# Fitting a minibinder to a mixed hydrophobic and charged site on a phage protein

How can one small protein cover exposed aromatic and aliphatic side chains while accommodating both positive and negative charges nearby? Burying nonpolar surface is generally favorable, but taking water away from a charge is costly unless a partner replaces it. This is the problem posed by a site made of helices and loops on our target, a phage protein from Enterobacterales.

Target sequence: MSENQLAPCWEFQPYLAENNVRQLLAEIANVLEQLYYHKHTLDSNWSEGVRAYDWVRNHLIQSEGALPGLEMVSKGLDYVVALNKVPLQFSKDCINNPKKKHRLLRNRVEHEQLSLFGESEAEQDITWRIIAEPFISDEEDGELESTLPRWEVALVGFNAYGAQVSMVSHQSTASAPLMSLDTNILPDEAEIGKAPLRRRKKDQDLDVSSNGTSGE

Starting minibinder, 89 residues: MIDYKELLENMEKGIYDEKFLKELYELLVEKGALEDIEDNEITDAALVDIDDEGNYYGLLEIKKGVYGMKIIVLNDPEDIEVKVIKLSR

Folding the sequences together gives this model.
């Protein structure tokens, strides 16, 4: 029994040809590495996540005439890209156990693009997603302090029950074990604080505060 | 008043039509999230993530700028906090 590998996408959908797919995954990994390379100041985790999604969008739009087989089906913020007419969507998530269930749902644009294919059962039953996950090389815990994350970017196929049935991945350079680049999201509201010039008129009857209990 | 559950459900379904964008705009104005942004009509949106606490993270297009949006959903269904920041920082 193969000890590990799900079959690659081109065994299920020949239009997702190996050379096109590997090139696309590497391009996305390069964008994500550049995002982090140019960022040496502290940023909040949630803004990094939305910026990663947006930078990939911008790169794919700019690559539409250069990468073979690539075209944007939708260029809005909720973008859909196609590779040789097969629709794909991108997200930053855990490749082996994605948490963002809303990204696994097909939207109307994706359904419309899929209708261009014939009635091949296998093609219509698999949902294709590009999922990127950062990891940190373990070659130096801590002395160098220059630990920029590396990226694994995978094209994953999900069946109608949500199970992963296909995967091809690209790692930029090191094969480090996993690490966590996580959801430590900085709340922006700490910025000004002063908010409340506009108190509500009154429904705040707040007396609520009267709970200070307290023993005094 | 805005039906927050319907708004969030539409966002999860990827429904960003004109009616959604107007309702989202009304929520953001009501919560004061756009007070520091002039000329602030919203022309596009996308949900990017929902975290384990149920907070929503997305993108907004306001004029020609792209902004990040965080919607914090509190236990009381009427207590929603929203933050908007410019991403080209």
């Amino acid at each position: 029994m193969s000890e590990n590998q799900l079959a690659p996408c081109w065994e299920f959908q020949p239009y997702l040809a190996e050379n096109n797919v590997r090139q696309l995954l590497a391009e996305i990994a390069n964008v994500l590495e550049q995002l982090y390379y140019h960022k040496h100041t502290l940023d909040s985790n949630w803004s990094e996540g939305v910026r990663a999604y947006d930078w990939v969008r911008n790169h794919l739009i700019q690559s539409e005439g250069a990468l073979p087989g690539l075209e944007m089906v939708s260029k809005g913020l909720d973008y859909v890209v196609a590779l040789n007419k097969v629709p794909l969507q991108f997200s930053k998530d855990c490749i082996n156990n994605p948490k963002k269930k809303h990204r696994l749902l097909r939207n109307r644009v994706e359904h419309e693009q899929l209708s261009l294919f014939g009635e091949s059962e296998a093609e219509q039953d698999i949902t294709w997603r590009i999922i990127a996950e950062p990891f940190i090389s373990d070659e130096e815990d801590g002395e160098l302090e220059s630990t920029l994350p590396r990226w694994e970017v995978a094209l994953v196929g999900f069946n109608a029950y949500g199970a992963q049935v296909s995967m091809v991945s690209h790692q930029s350079t090191a094969s480090a074990p996993l690490m966590s680049l996580d959801t430590n999201i900085l709340p922006d509201e700490a910025e000004i604080g002063k908010a409340p010039l506009r108190r509500r008129k009154k429904d705040q009857d707040l007396d609520v505060s009267s709970n200070g209990t307290s023993g005094e | 008043m805005i039906d927050y559950k319907e708004l969030l459900e539409n966002m999860e379904k990827g429904i960003y039509d004109e009616k959604f964008l107007k309702e989202l705009y009304e929520l953001l104005v009501e919560k004061g999230a756009l007070e520091d942004i002039e000329d602030n009509e919203i022309t596009d949106a996308a949900l990017v993530d929902i975290d384990d606490e149920g907070n929503y993270y997305g993108l907004l297009e306001i004029k020609k700028g792209v902004y990040g949006m965080k919607i914090i959903v509190l236990n009381d269904p009427e207590d929603i906090e929203v933050k908007v920041i410019k991403l080209s920082r």

All structures and binding effects here are computed, not measured.

The binder initially meets the target mainly through its strands. Its Val48, Leu59 and Leu87 gather around target Val50, while its Tyr57, Lys70 and Ile85 lie against target Trp46. Each round adds mutations to the parent sequence, meaning the best design so far, and is judged against it.

## Round 1: D44H+M69S

The predicted annotation for D44H+M69S is strongly affinity-reducing. In the parent sequence, Asp44 on strand 1 hydrogen-bonds to the backbone of target Leu77, while binder Met69 on strand 3 only grazes target Trp46. A histidine ring may not reproduce that hydrogen bond, but the variant cannot be placed reliably, so the cause is uncertain. Neither mutation is kept.

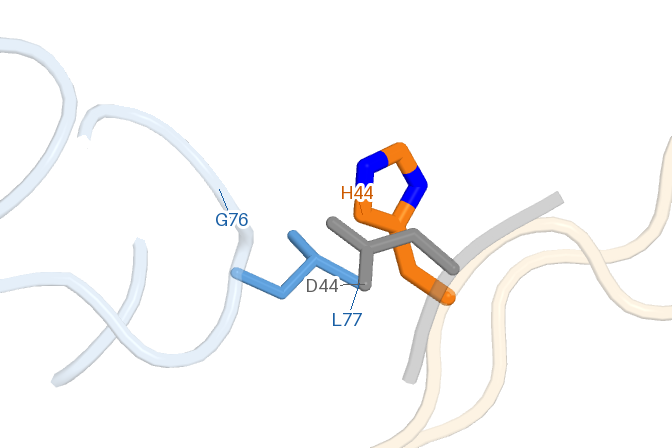
D44H near target Gly76 and Leu77, overlaid on the parent pose, with the old side chain gray, the new one orange and target residues blue. These views use one predicted model apiece and draw its polar contacts as dashes; the text counts only contacts that most of the models share.

## Round 2: I50K+L59Y

Bearing I50K+L59Y, the binder is predicted to bind far less strongly. Its Leu59 on strand 2 normally nestles among target Val50, Tyr53, Asp54 and Leu77, and its Ile50 on strand 1 brushes target His102. No dependable arrangement emerges for the variant. Tyrosine may be too large for leucine's space, although the added charge could also matter. The parent sequence stands.

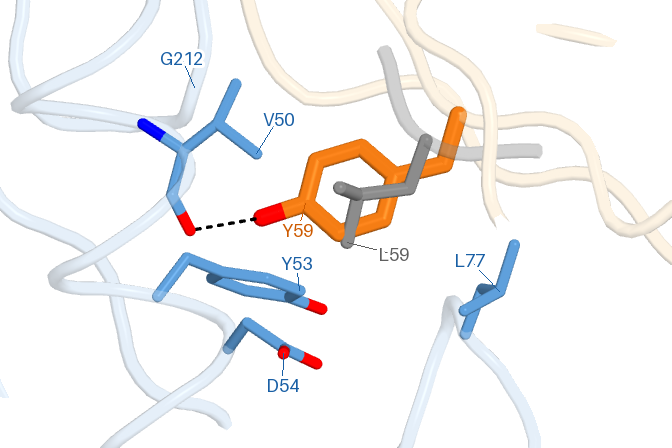
L59Y among target Val50, Tyr53, Asp54 and Leu77.

## Round 3: I85F+L87E

Model output for I85F+L87E shows essentially unaltered binding. Both positions lie on binder strand 4. In a shifted pose, Phe85 keeps isoleucine's contacts with target Trp46 and Ser47 and adds Val50. Binder Glu87 gives up leucine's contacts with target Val50 and Arg51 and sits against the similarly charged Asp54. Extra packing may offset repulsion. The pair is not adopted.

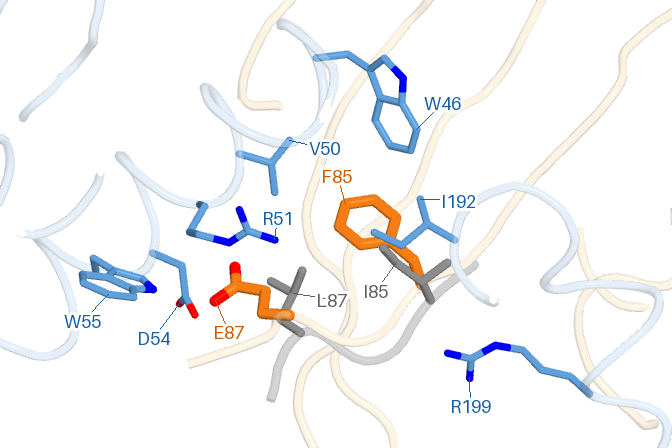
I85F+L87E near target Trp46, Val50, Arg51 and Asp54, with the old binder overlaid on the new pose.

## Round 4: L59F+K83Q

Binding is computed for L59F+K83Q, which hurts it greatly. Binder Phe59 reaches the same target residues as leucine, but the pose moves and binder Val48 loses target Val50. On strand 4, binder position 83 trades a faint contact with target Glu191 for one with Trp46. As in round 2, a ring at 59 may fit poorly. Both mutations are dropped.

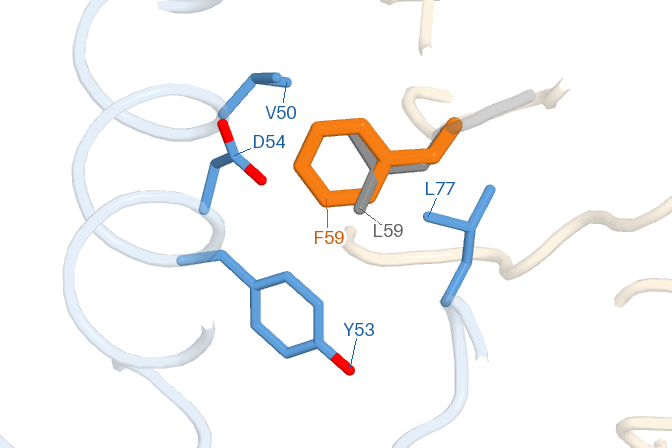
L59F among target Val50, Tyr53, Asp54 and Leu77, with the old binder overlaid on the new pose.

## Round 5: A45S+D49E+E61S+G68P

A45S+D49E+E61S+G68P is annotated as sharply reducing predicted affinity. Locally, little looks harmful. Binder Ser45 still skims target Leu77 and Asp78, binder Glu49 preserves the salt bridge to target Lys100, and binder Ser61 and Pro68 make fuller contact with target Leu77 and Trp46, respectively. However, the binder moves and its Leu87 loses target Val50. Proline lacks a backbone amide hydrogen and may disturb strand 3, though its effect is not isolated. The set is discarded.

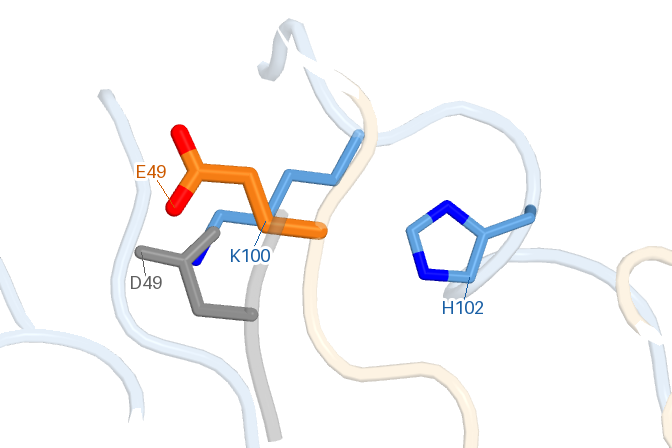
D49E beside target Lys100 and His102.

## Round 6: A46L+D49L

With A46L+D49L, the binder is expected to bind much less strongly. On strand 1, its small Ala46 fits against target Leu77 and Asp78, and its Asp49 pairs with target Lys100. Leucine may crowd the first site and cannot form a salt bridge at the second. The variant has no trustworthy placement to distinguish these explanations, and it is set aside.

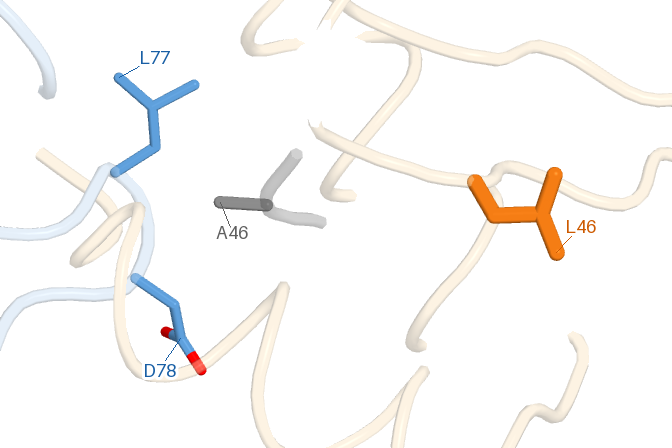
A46L beside target Leu77 and Asp78, overlaid on the parent pose.

## Round 7: D44E+Y57F

For D44E+Y57F, the model reports impaired binding. Binder Glu44 retains the hydrogen bond to the target Leu77 backbone, and binder Phe57 on strand 2 still rests against target Trp46, yet the overall pose is different. The contacts do not explain the loss, so even conservative changes deserve caution. The parent sequence remains.

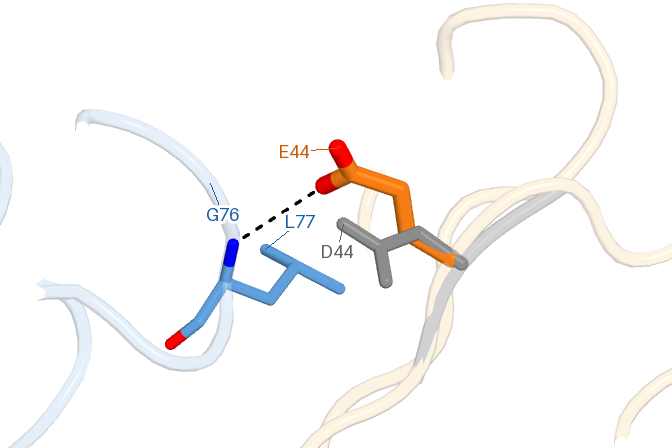
D44E near target Gly76 and Leu77, with the old binder overlaid on the new pose.

## Round 8: D44F+A46W+L47S+K83R

Evaluated computationally, D44F+A46W+L47S+K83R severely hurts binding. Large rings replace binder Asp44 and Ala46 beside target Leu77, and serine replaces the Leu47 that leans on target His102. Binder position 83, previously just reaching target Glu191, stays positive. Crowding along strand 1 is plausible, but the new geometry is too uncertain to tell. Nothing carries forward.

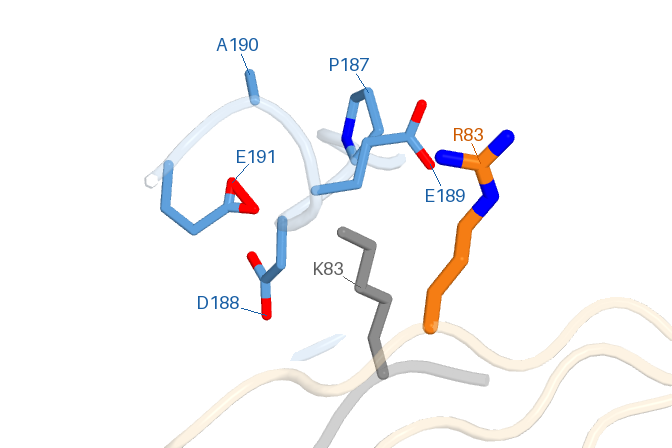
K83R near target Asp188, Glu189 and Glu191, overlaid on the parent pose.

## Round 9: A45T+L59Y

The computed annotation for A45T+L59Y is strongly affinity-reducing. Binder Ala45 has only marginal contact with target Leu77 and Asp78, whereas binder Leu59 is well surrounded. No reliable complex results. Every aromatic replacement at 59 has now accompanied a large loss, each with a different partner mutation, which suggests a shape restriction. The parent sequence is retained.

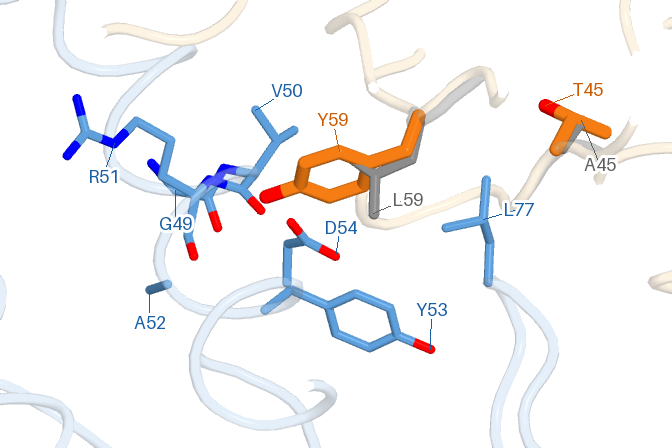
A45T+L59Y near target Val50, Tyr53, Asp54 and Leu77, overlaid on the parent pose.

## Round 10: L60Y+K83E

Carrying L60Y+K83E, the binder is predicted to bind more strongly. Its Tyr60 on strand 2 only grazes target Leu77, as leucine does. The pose adjusts, and binder position 83 exchanges light contact with target Glu191 for light contact with Trp46. These contacts alone do not explain the gain, though an acid may suit the basic target stretch around Arg198. Both mutations enter the parent sequence.

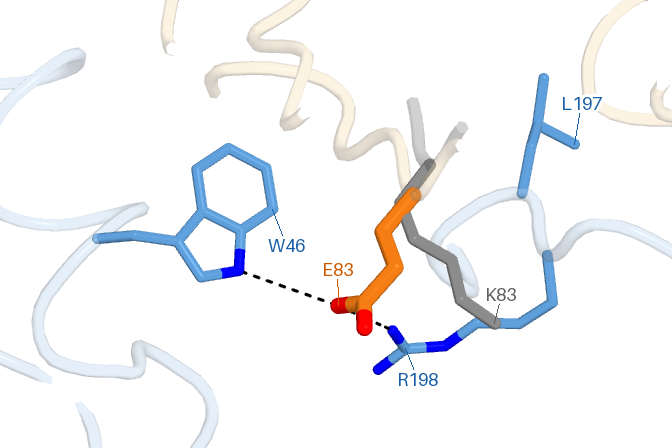
K83E near target Trp46, Leu197 and Arg198, with the old binder overlaid on the new pose.

## Round 11: Y57H+V66T+M69A+K86Q

Model output for Y57H+V66T+M69A+K86Q indicates improved binding. Binder His57 stays against target Trp46, which binder Ala69 still only brushes. On strand 3, binder Thr66 loosens valine's contact with target Leu77 and skims Asp54. Binder Gln86 on strand 4 loses a faint contact with target Arg51, and as the pose shifts, binder Leu59 leaves target Val50. These mostly lighter contacts offer no clear reason for the gain. All four mutations join the parent sequence.

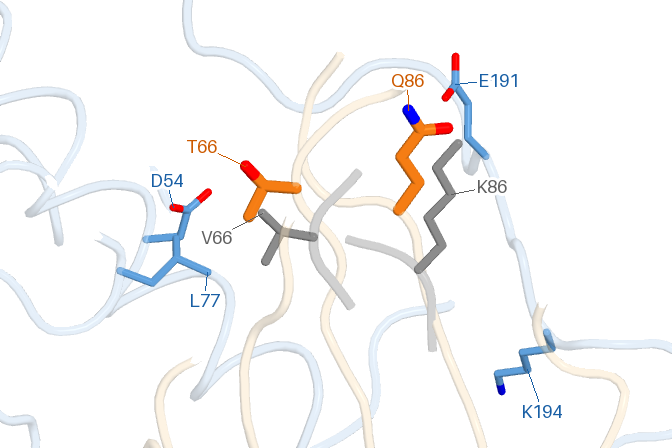
V66T+K86Q with target Asp54, Leu77, Glu191 and Lys194.

## Round 12: A46R+H57F+K70E+E81K

Binding is modelled for A46R+H57F+K70E+E81K, which hurts it badly. In the parent sequence, Glu81 on strand 4 now forms a salt bridge with target Arg199, so lysine there would face a like charge. The set also alters binder His57 and Lys70, both against target Trp46, and enlarges binder Ala46. With no credible placement for the variant, any of these could contribute. None is kept.

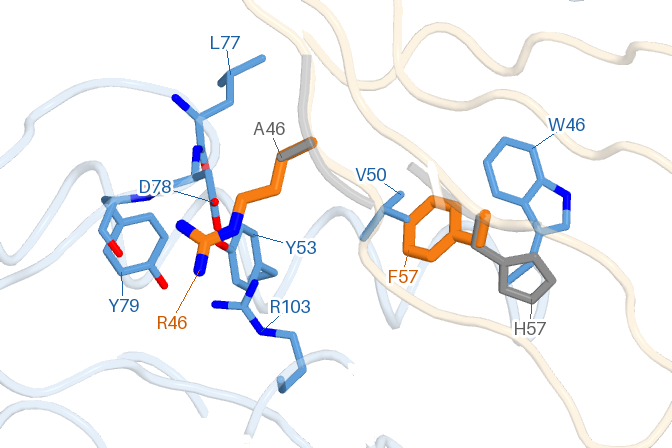
A46R+H57F near target Trp46, Tyr53, Leu77 and Asp78, overlaid on the parent pose.

## Round 13: A46G+L59K+E61N+E81K

The prediction marks A46G+L59K+E61N+E81K as strongly affinity-reducing. Binder position 46 loses the methyl group that meets target Leu77 and Asp78, and binder 59 brings a charge to where leucine meets target Tyr53 and Leu77. The acid pairing with target Arg199 disappears again, while binder Glu61 has little contact to lose. Lost packing and mismatched charge are plausible causes, but the bound arrangement is unresolved. The parent sequence stands.

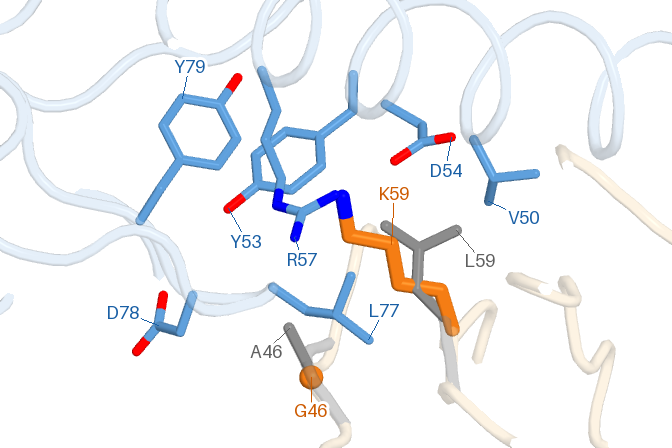
A46G+L59K near target Tyr53, Asp54, Leu77 and Asp78, overlaid on the parent pose.

## Round 14: K31M+A33M+G58L+L87I

Bearing K31M+A33M+G58L+L87I, the binder has roughly unchanged predicted strength. Its Met31 in helix 2 loses a slight contact with target Arg198, its loop position 33 still makes no lasting contact, and its Leu58 on strand 2 only grazes target Val50. Binder Ile87 keeps target Val50, Arg51 and Asp54 as neighbors and adds a backbone hydrogen bond to Arg51. In the shifted pose, binder Leu59 regains target Val50, but binder Arg89 loses its salt bridge to target Glu191. Gains and losses may cancel, and the set is not adopted.

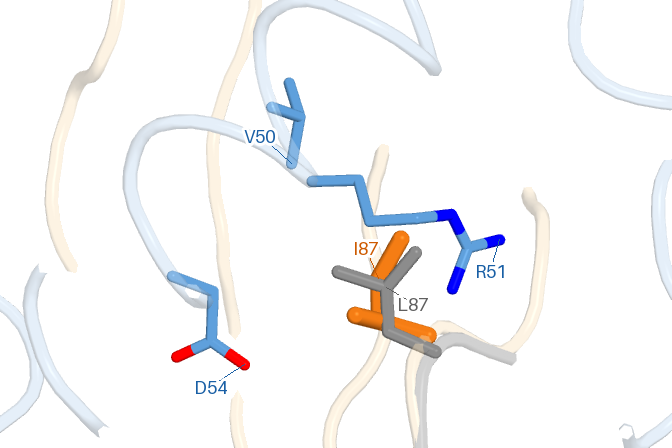
L87I beside target Val50, Arg51 and Asp54, with the old binder overlaid on the new pose.

## Round 15: L47H+R89H

The model returns impaired binding for L47H+R89H. Binder His47 stays against target His102 and adds a backbone hydrogen bond. At the binder's terminus, however, Arg89's salt bridges to target Asp188 and Glu191 give way to a weak touch on Asp188. The pose moves, and binder Tyr16 loses target Asp78. Histidine, shorter and mostly neutral, probably cannot substitute for arginine here. Both mutations are dropped.

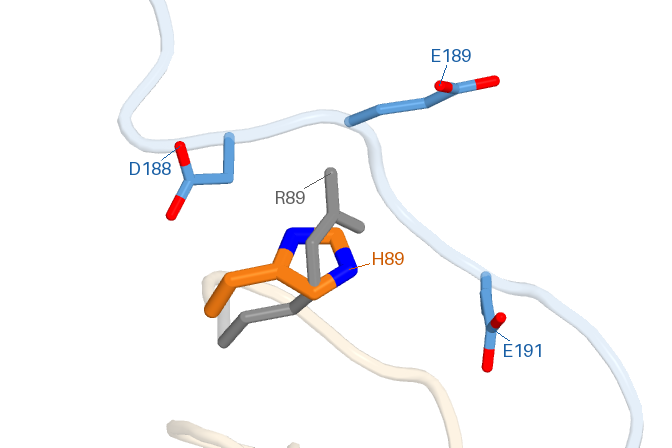
R89H near target Asp188, Glu189 and Glu191.

## Round 16: E81D+V84I

On evaluation, E81D+V84I greatly hurts predicted binding. Binder Asp81 keeps its charge but loses the salt bridge to target Arg199, probably because it is one methylene shorter. On the same strand, binder Ile84 meets target Leu197 instead of brushing Trp46 and Ala195, and binder Leu59 regains target Val50. The lost bridge is the likelier cause, although neither mutation is tested alone. Neither is kept.

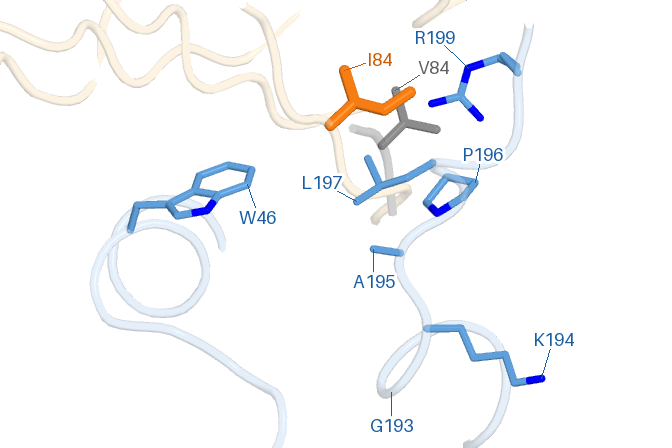
V84I near target Trp46, Ala195, Leu197 and Arg199.

## The resulting design

The best design is the parent sequence from round 11, carrying Y57H+L60Y+V66T+M69A+K83E+K86Q. It is predicted to bind far better than the starting design.

Final sequence: MIDYKELLENMEKGIYDEKFLKELYELLVEKGALEDIEDNEITDAALVDIDDEGNYHGLYEIKKGTYGAKIIVLNDPEDIEVEVIQLSR

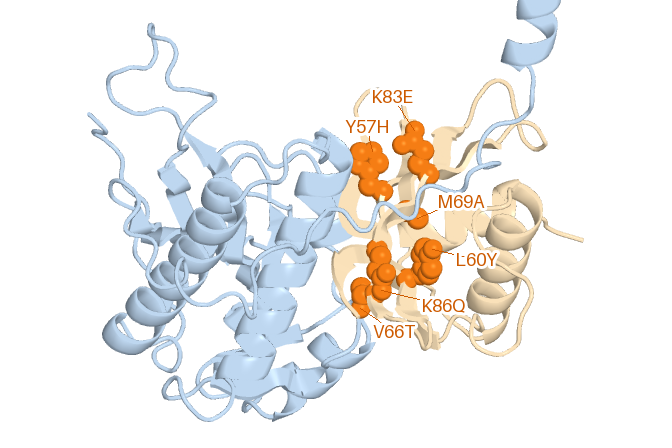
The final complex, with the target pale blue, the binder pale orange and side chains that differ from the start as orange spheres.

## What this target wants

In the confidently modelled final interface, binder Val48, Leu59 and Leu87 together cover target Val50, Tyr53 and Leu77. Binder His57, Lys70 and Ile85 surround target Trp46, to which binder Glu83 hydrogen-bonds. The predictions favor keeping this packing, along with the binder's small Ala46 and hydrogen-bonding Asp44 beside target Leu77.

Around that core, they favor complementary charges with enough reach: binder Glu81 with target Arg199, binder Asp79 with target Lys202, and binder Arg89 with target Asp188 and Glu191.

Because mutations always come in groups, rules for single positions remain inferences. With that caution, the predictions favor a binder that avoids rings or charge at 59, bulk at 44 and 46, proline in strand 3, a shortened or positive side chain at 81, and the loss of arginine at 89.